The nanobody covered a surface built mostly of loops on its target, a DUF59 domain-containing protein from Chloroflexota. This surface included a loop of alternating hydrophobic and polar residues near the N-terminus, a pair of threonines, and a glycine-rich stretch near the C-terminus.

Target sequence: MVTTKEEELMESLRVVIDPEIGLNVVELGLIRAIKVNEENDTANLTMILTTPFCPYGPQLIEQVRMVGNKVMSGGVTVEIGAELWDPSMMEEGAGGDWGLF

Starting nanobody: QVQLQESGGGLVQAGGSLRLSCAASRSLSDFNFLNWYRQPPGMQRELVATIFINGATKYADSVKGRFTISRDRARNTVYLQMNSLKPEDTGVYYCNAKLYDRETGRKYDYWGQGTQVTVSS

The two are predicted to dock like this:
């Protein structure tokens, strides 16, 4: 089936590693929403951090934006969501084995 | 170099409890997350519980509500409290520490030697 821009963007973000946990931002469930504008090929991403006021937050946000800009020709904006991170947000099977066991 | 040493295993009757300990040779704050795994007889090693550096915890469905992972940062020790034990909980339990080196991007795994837990009916 045809892969949506949202799906392509989500998969591309798996290269971005949360430096505190050592797992990628997608498997951690840190990407909470993607709103694509097909008209100008842009997206707005809502992300959260594993801890409030994480000192690595600005760098992580910039890495997400840079990867997103490679997928969306019009660029992406990244905003911080209000949700408190919880391990239940992680993908099935994530966490224990670096994604490869 | 990191050394992990498990203790607290043994033989216990079904319905009983055990507490496993894992002493680390360096600060627990150096690790991104710490795990307990187990290997049942004749089966592959499986993840049981995780504690992340921020204190959040995660459990395998088979042990949820019965097992609790915790840590004592002052003693550099991770614990697994195992309650309501069943014969299927029998196996060798391993402590595991995971370190992500932010500068190099390398991932390191450190394993203890394992401690035997046997649950009899």
């Amino acid at each position: 089936m045809v892969t949506t821009k949202e799906e392509e963007l989500m998969e591309s973000l798996r290269v971005v590693i949360d430096p505190e946990i050592g797992l990628n931002v997608v498997e951690l469930g840190l990407i909470r929403a993607i709103k694509v504008n097909e008209e100008n090929d842009t997206a707005n991403l809502t992300m959260i951090l594993t801890t409030p006021f994480c000192p690595y937050g600005p760098q992580l946000i910039e890495q997400v934006r840079m990867v997103g800009n490679k997928v969306m020709s019009g660029g992406v904006t990244v905003e911080i969501g209000a949700e408190l991170w919880d391990p239940s947000m992680m993908e099935e099977g994530a966490g224990g084995d670096w994604g490869l066991f | 170099q990191v050394q992990l040493q498990e203790s607290g295993g043994g033989l216990v009757q079904a319905g009983g409890s055990l507490r496993l300990s894992c002493a680390a040779s360096r600060s627990l704050s150096d690790f991104n997350f710490l795990n307990w795994y187990r290997q049942p007889p004749g089966m592959q090693r499986e993840l049981v519980a995780t504690i992340f550096i921020n204190g959040a915890t995660k459990y395998a469905d088979s042990v949820k509500g019965r097992f609790t992972i915790s840590r004592d940062r002052a003693r550099n020790t991770v614990y697994l409290q195992m309650n309501s034990l069943k014969p299927e909980d029998t196996g060798v339990y391993y402590c595991n520490a995971k370190l992500y080196d932010r500068e190099t991007g390398r991932k390191y795994d450190y394993w203890g030697q394992g401690t035997q837990v046997t649950v009899s009916s």

Numbering was sequential along each chain and followed no antibody scheme. Structures and outcomes alike were computed, so every verdict was a prediction and none a measurement.

At the start, the binder's CDR1 and CDR2 lay against target E20 and I21, with CDR2 extending to target T50, W85, P87 and M90. CDR3 spanned target I17, P19, G22 and W98. Each trial was compared with the template, the best design up to that point, and substitutions always refer to the binder.

Our model estimated that R102Y, in CDR3, left binding about the same. The arginine had touched target P19 and hydrogen-bonded to both its backbone and target Y56. The tyrosine stayed against P19 but bonded to target Q59 instead, an exchange that may have offset the loss. The template kept R102.

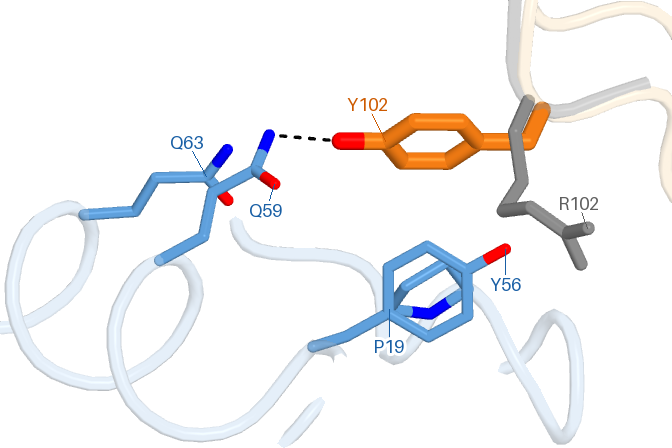
R102Y is shown near target P19, Y56 and Q59, with the old side chain in gray, the new one in orange and target residues in blue. Dashes in these pictures mark polar contacts in a single prediction; the discussion ignores those that don't recur across predictions.

With Y100E, also in CDR3, predicted binding suffered. The tyrosine had rested against target I17, G22 and W98, whereas the glutamate reached only W98. Binder N32 also lost its hydrogen bond to the target E20 backbone. A charged side chain probably made a poor replacement for a ring on this largely nonpolar patch, and it was not retained.

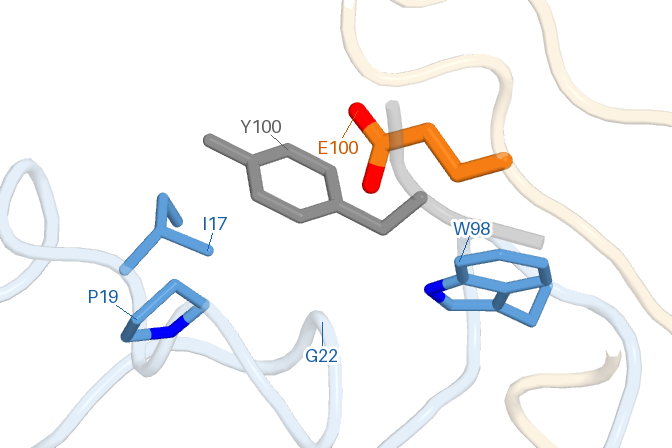
Y100E is shown with target I17, P19, G22 and W98.

When K58Y was tried in CDR2, binding held steady in the model. The lysine had lain against target P87, and the tyrosine met target F101 instead. Trading one nonpolar contact for another brought no evident advantage, so the template was unchanged.

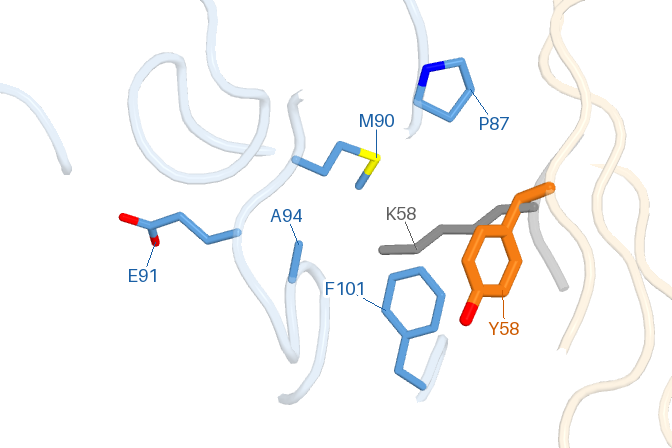
K58Y is shown with target P87, M90 and F101.

Compared with the template, K58L was computed to be roughly equivalent. Leucine preserved the contact with target P87, much as the hydrocarbon part of lysine had made it. The positive charge therefore seemed dispensable here, but with nothing gained, K58 stayed.

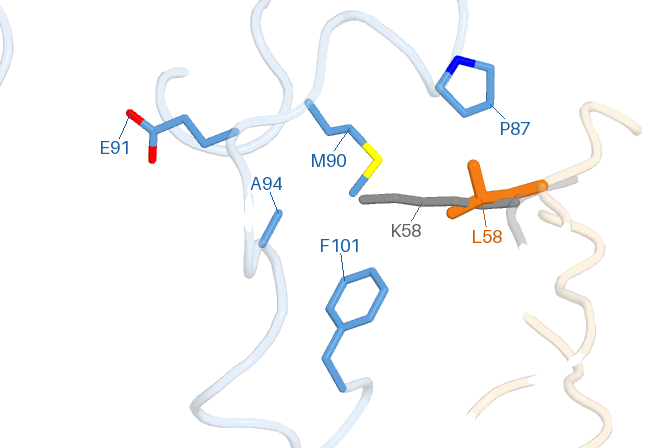
K58L is shown with target P87, M90 and E91.

The CDR3 pair K107R+D109V raised predicted affinity. Arginine kept the lysine's contact with target W98 and added a hydrogen bond to the target G22 backbone. Valine replaced the aspartate's hydrogen bond to W98 with nonpolar packing, and binder K58 gained a bond to the target P87 backbone. Either the new polar links or the more hydrophobic neighbor for the tryptophan could have helped, as neither substitution was tested alone. Both entered the template.

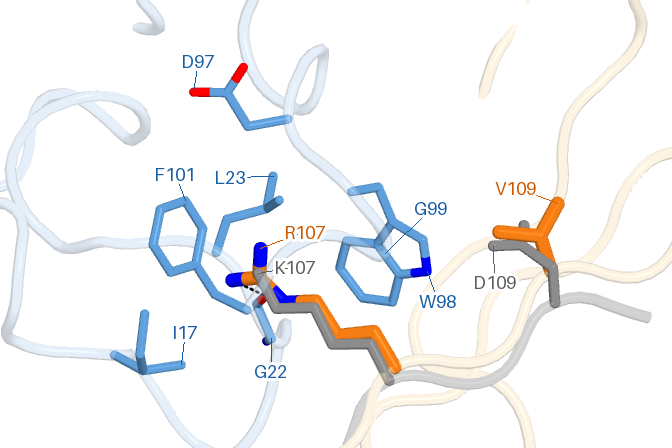
K107R+D109V is shown with target G22, L23, D97 and W98.

The modelled grip of the I53T variant loosened. In CDR2, the isoleucine had leaned on target E20, while the smaller threonine only grazed target E20 and I21. Although glutamate ends in a charge, its stem offers nonpolar surface, which isoleucine presumably covered better. The template retained I53.

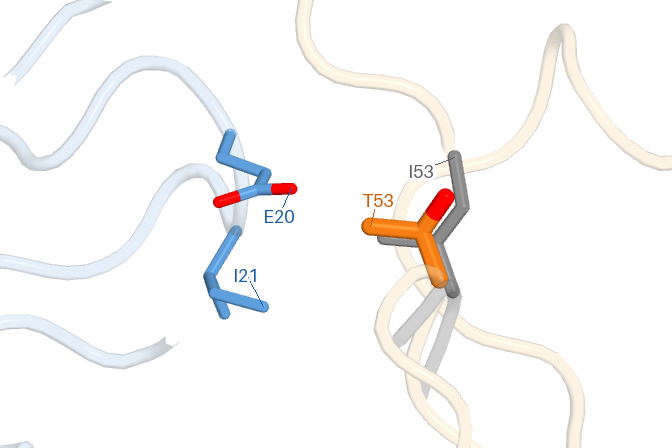
I53T is shown with target E20 and I21.

The model estimated that F33M, in CDR1, boosted binding. Methionine kept the phenylalanine's contacts with target L23 and W98 and also reached target G95. New hydrogen bonds ran from binder Y37 to the target G96 backbone and from binder K98 to the backbones of target G95 and G96, while K58 lost its bond to target P87. A flexible side chain may have let the glycine-rich loop settle closer than a rigid ring allowed. F33M was carried forward.

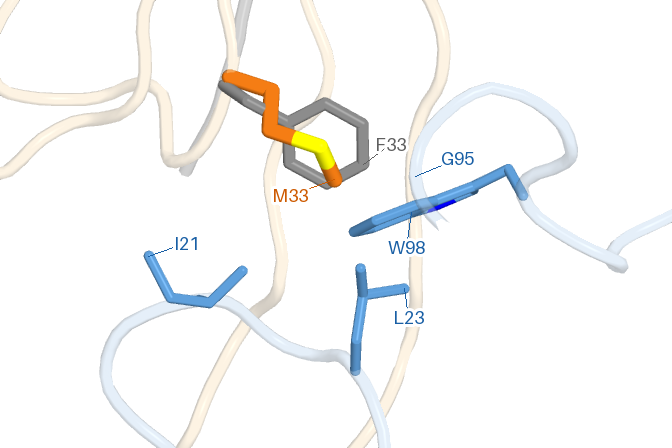
F33M is shown with target L23, G95 and W98.

For Y100F+R107G, the prediction was weaker binding. Phenylalanine reproduced the tyrosine's contacts with target I17, P19, G22 and W98. Glycine, however, gave up the arginine's hydrogen bond to target G22 and its contact with target L100, and scarcely reached W98. These changes pointed toward position 107, although the pairing left a role for the missing tyrosine hydroxyl open. Neither substitution was kept.

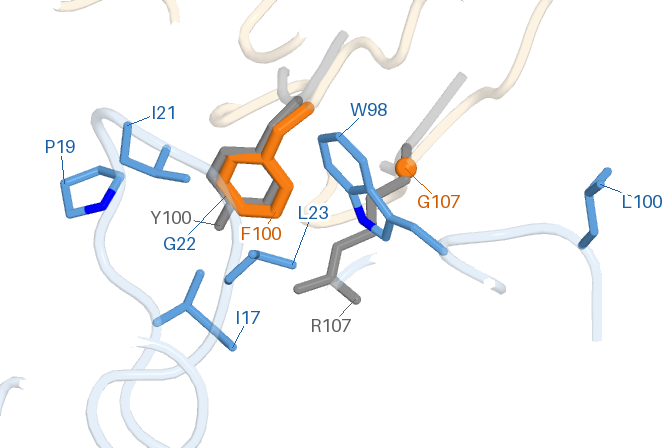
Y100F+R107G is shown with target I17, P19, G22, W98 and L100.

With L99W in CDR3, binding stayed about level according to the model. Leucine and tryptophan alike made only a glancing contact with target W98. The added bulk apparently found no target surface to cover, and L99 remained.

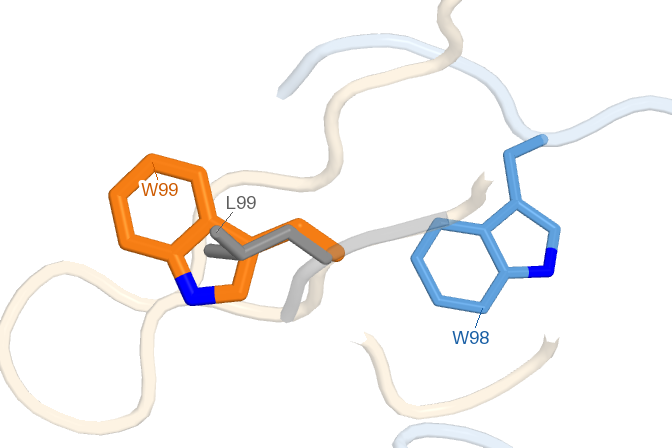
L99W is shown with target W98.

Set against the template, the CDR2 substitution F52I was predicted to be far worse. The phenylalanine had bridged target I21, W85, P87 and M90, but isoleucine reached only I21 and M90. Binder N54 also lost its hydrogen bond to the target T50 backbone, and M33 lost contact with target W98. Hydrophobicity alone seemed insufficient where a broad ring had spanned the cluster. The template kept F52.

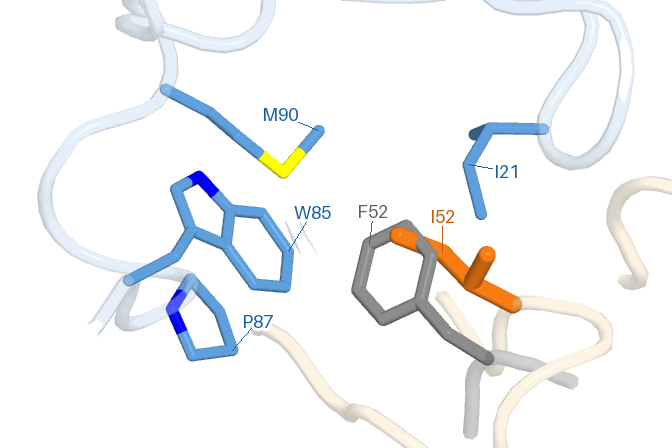
F52I is shown with target I21, W85, P87 and M90.

The CDR3 pair Y100I+Y108M lowered computed affinity. Isoleucine retained target W98 but lost the tyrosine's contacts with target I17, P19 and G22. At position 108, previously only brushing W98, the methionine formed a hydrogen bond to it through its own backbone. The loss resembled that of Y100E, consistent with a need for a ring at position 100, though this pair could not isolate the cause. It was discarded.

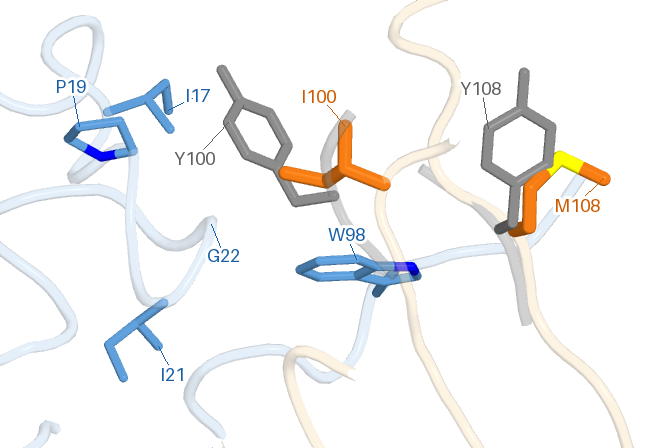
Y100I+Y108M is shown with target I17, P19, G22 and W98.

The predicted hold of the N32I variant loosened sharply. This CDR1 asparagine had touched target I21 and hydrogen-bonded to the target E20 backbone. Isoleucine lost the bond while contacting I21 and target W98. Nearby, binder M33, F52 and I53 lost touch with target L23, I21 and E20, respectively, suggesting that the branched side chain crowded its neighbors off the loop. It was not adopted.

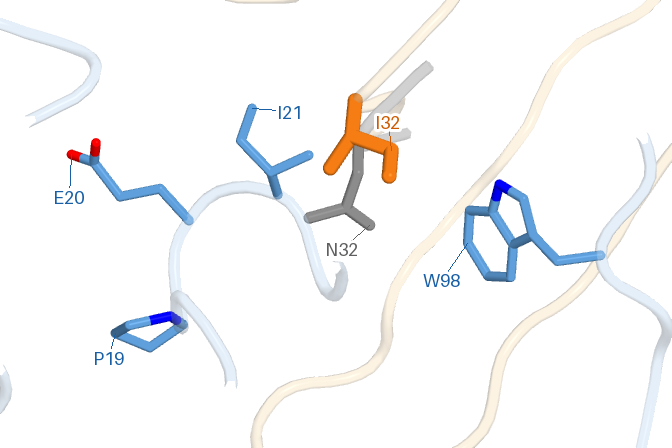
N32I is shown with target E20, I21 and W98.

Our model estimated that N54R+R107G greatly diminished binding. In the template, N54 of CDR2 had hydrogen-bonded to the target T50 backbone and R107 to that of target G22. The variant yielded no reliable bound arrangement, so its contacts could not explain the result. R107G had been less damaging alongside Y100F, which cast suspicion on the long arginine at position 54 without proving it responsible. The template stood.

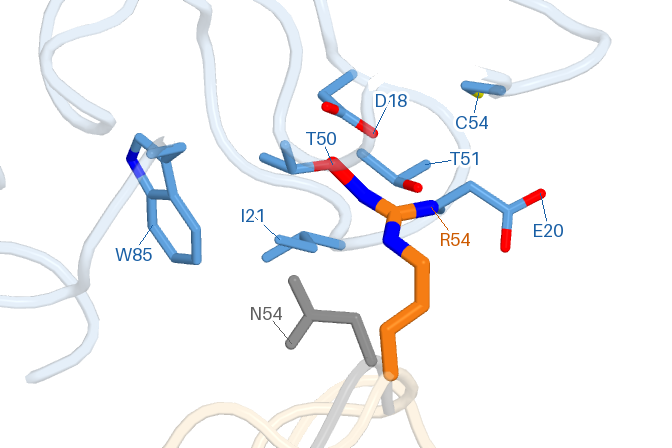
N54R is shown with target E20, T50, T51 and W85.

In the case of N32P+K58E, predicted binding suffered heavily. Proline touched target I21 but lost the bond to target E20, while glutamate kept the lysine's contact with target P87. As with N32I, binder F52 and I53 parted from I21 and E20. Proline may have distorted CDR1, though a negative charge near an acidic stretch of the target could also have contributed. Both substitutions were dropped.

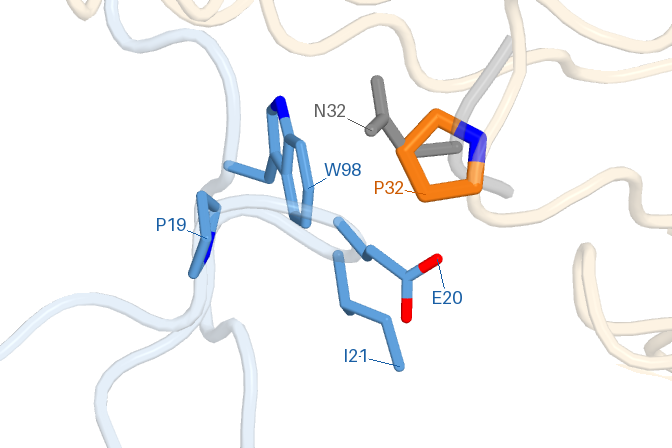
N32P is shown with target P19, E20 and I21.

When N32W was tried, modelled binding fell steeply. The tryptophan lost the hydrogen bond to target E20 and spread across target I21, L23, W98 and G99, and the binder shifted on the target. CDR2 picked up contacts with target T51 and W85, but binder M33 lost L23 and W98. The large ring appeared to win its contacts by displacing the existing fit, and it was rejected.

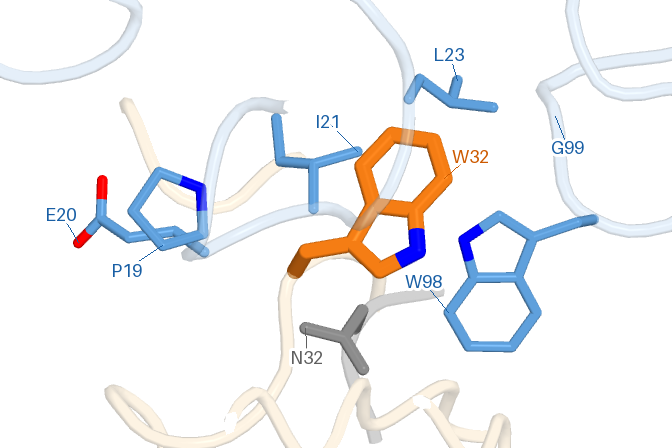
N32W is shown with target I21, L23, W98 and G99.

Relative to the template, K98M in CDR3 was computed to be about equivalent. Methionine stayed against target W98 but could not make the lysine's hydrogen bonds to the target G95 and G96 backbones. Binder Y37 and R45 gained contact with target L100, perhaps in compensation. Those bonds thus seemed replaceable, but the template kept its lysine.

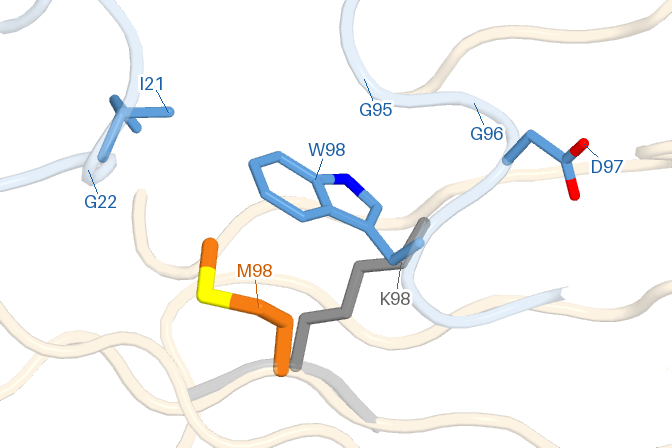
K98M is shown with target G95, G96 and W98.

N32H+V109D markedly lowered predicted affinity. Histidine touched target E20 and I21 without the asparagine's hydrogen bond. Aspartate, the starting residue at position 109, left target W98 for target F101, and binder K98 lost its bond to target G95. Extra bulk at position 32 and lost nonpolar cover for W98 were both plausible causes, and neither substitution was retained.

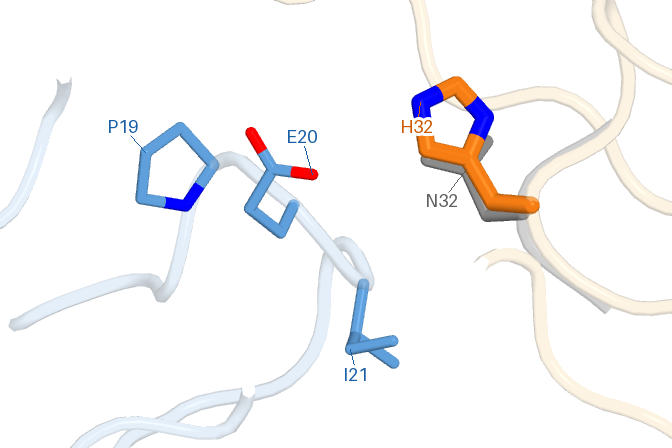
N32H is shown with target P19, E20 and I21.

The computed grip of the N32G variant tightened. Glycine gave up the hydrogen bond to target E20 and made only faint contact with target E20 and I21. Binder M33 now reached I21 and R102 regained its bond to the target P19 backbone, although the bonds to target G96 and the contact of Y100 with target W98 disappeared. Taken with the other variants at position 32, this suggested that space or backbone freedom mattered more than the asparagine's bond. N32G joined the template.

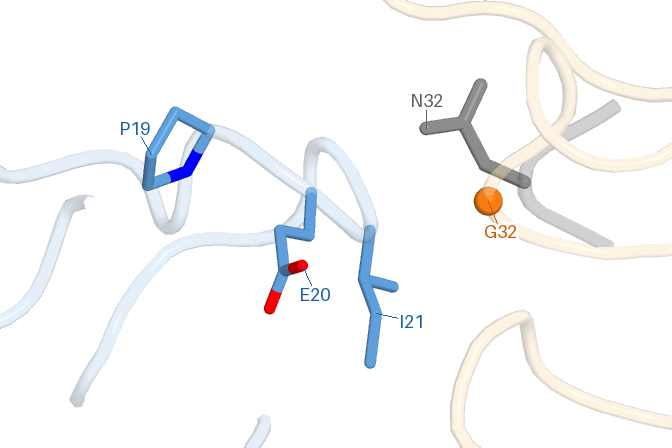
N32G is shown with target P19, E20 and I21.

The model estimated that R102K+R107Y diminished binding. Lysine kept the contacts with target P19 and Y56, including the hydrogen bond to Y56, but lost the bond to the P19 backbone. Tyrosine preserved the bond to target G22 and lay against that residue, but no longer touched target W98. Each substitution gave up something an arginine had supplied, so the cost could not be assigned to either. Both arginines stayed.

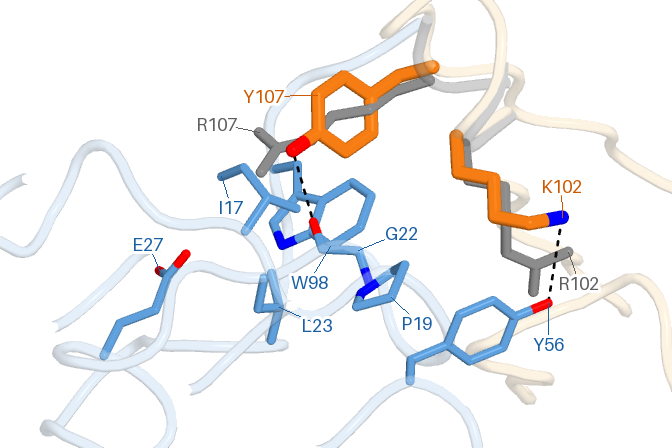
R102K+R107Y is shown with target P19, G22, Y56 and W98.

The best design overall carried N32G+F33M+K107R+D109V. It was predicted to bind far better than the starting nanobody, and its interface was modelled with confidence.

Final nanobody: QVQLQESGGGLVQAGGSLRLSCAASRSLSDFGMLNWYRQPPGMQRELVATIFINGATKYADSVKGRFTISRDRARNTVYLQMNSLKPEDTGVYYCNAKLYDRETGRRYVYWGQGTQVTVSS

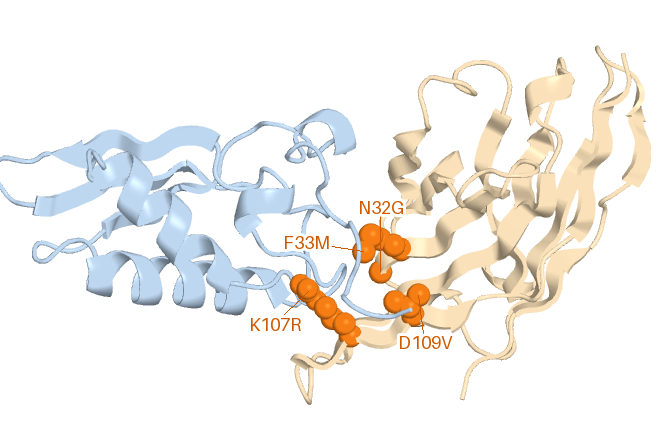
The whole final complex is shown with the target in pale blue, the binder in pale orange and the side chains that differ from the start as orange spheres.

The predictions favored a binder that fitted closely around the target loop from I17 to L23 while covering the hydrophobic residues on either side. In CDR2, this meant an aromatic ring at position 52 across target I21, W85, P87 and M90, and a nonpolar isoleucine at 53 against target E20. In CDR1, it meant glycine at 32 beside a flexible methionine at 33, which reached target I21, L23 and W98. In CDR3, a ring at 100 covered target I17, P19 and G22. Arginine at 107 and valine at 109, favored as a pair, bonded to the G22 backbone and flanked W98. N54 and R102 supplied further hydrogen bonds to the target backbone, although the first was never changed alone and the second could be exchanged for tyrosine.

Binder positions 58, 98 and 99 tolerated the single substitutions tried, with no predicted gain. The predictions disfavored branched or bulky residues at 32, loss of the ring at 52, threonine at 53 and glutamate at 100. With less certainty, because they came only in pairs, they also disfavored proline or histidine at 32, arginine at 54, glycine or tyrosine at 107 and a return to aspartate at 109.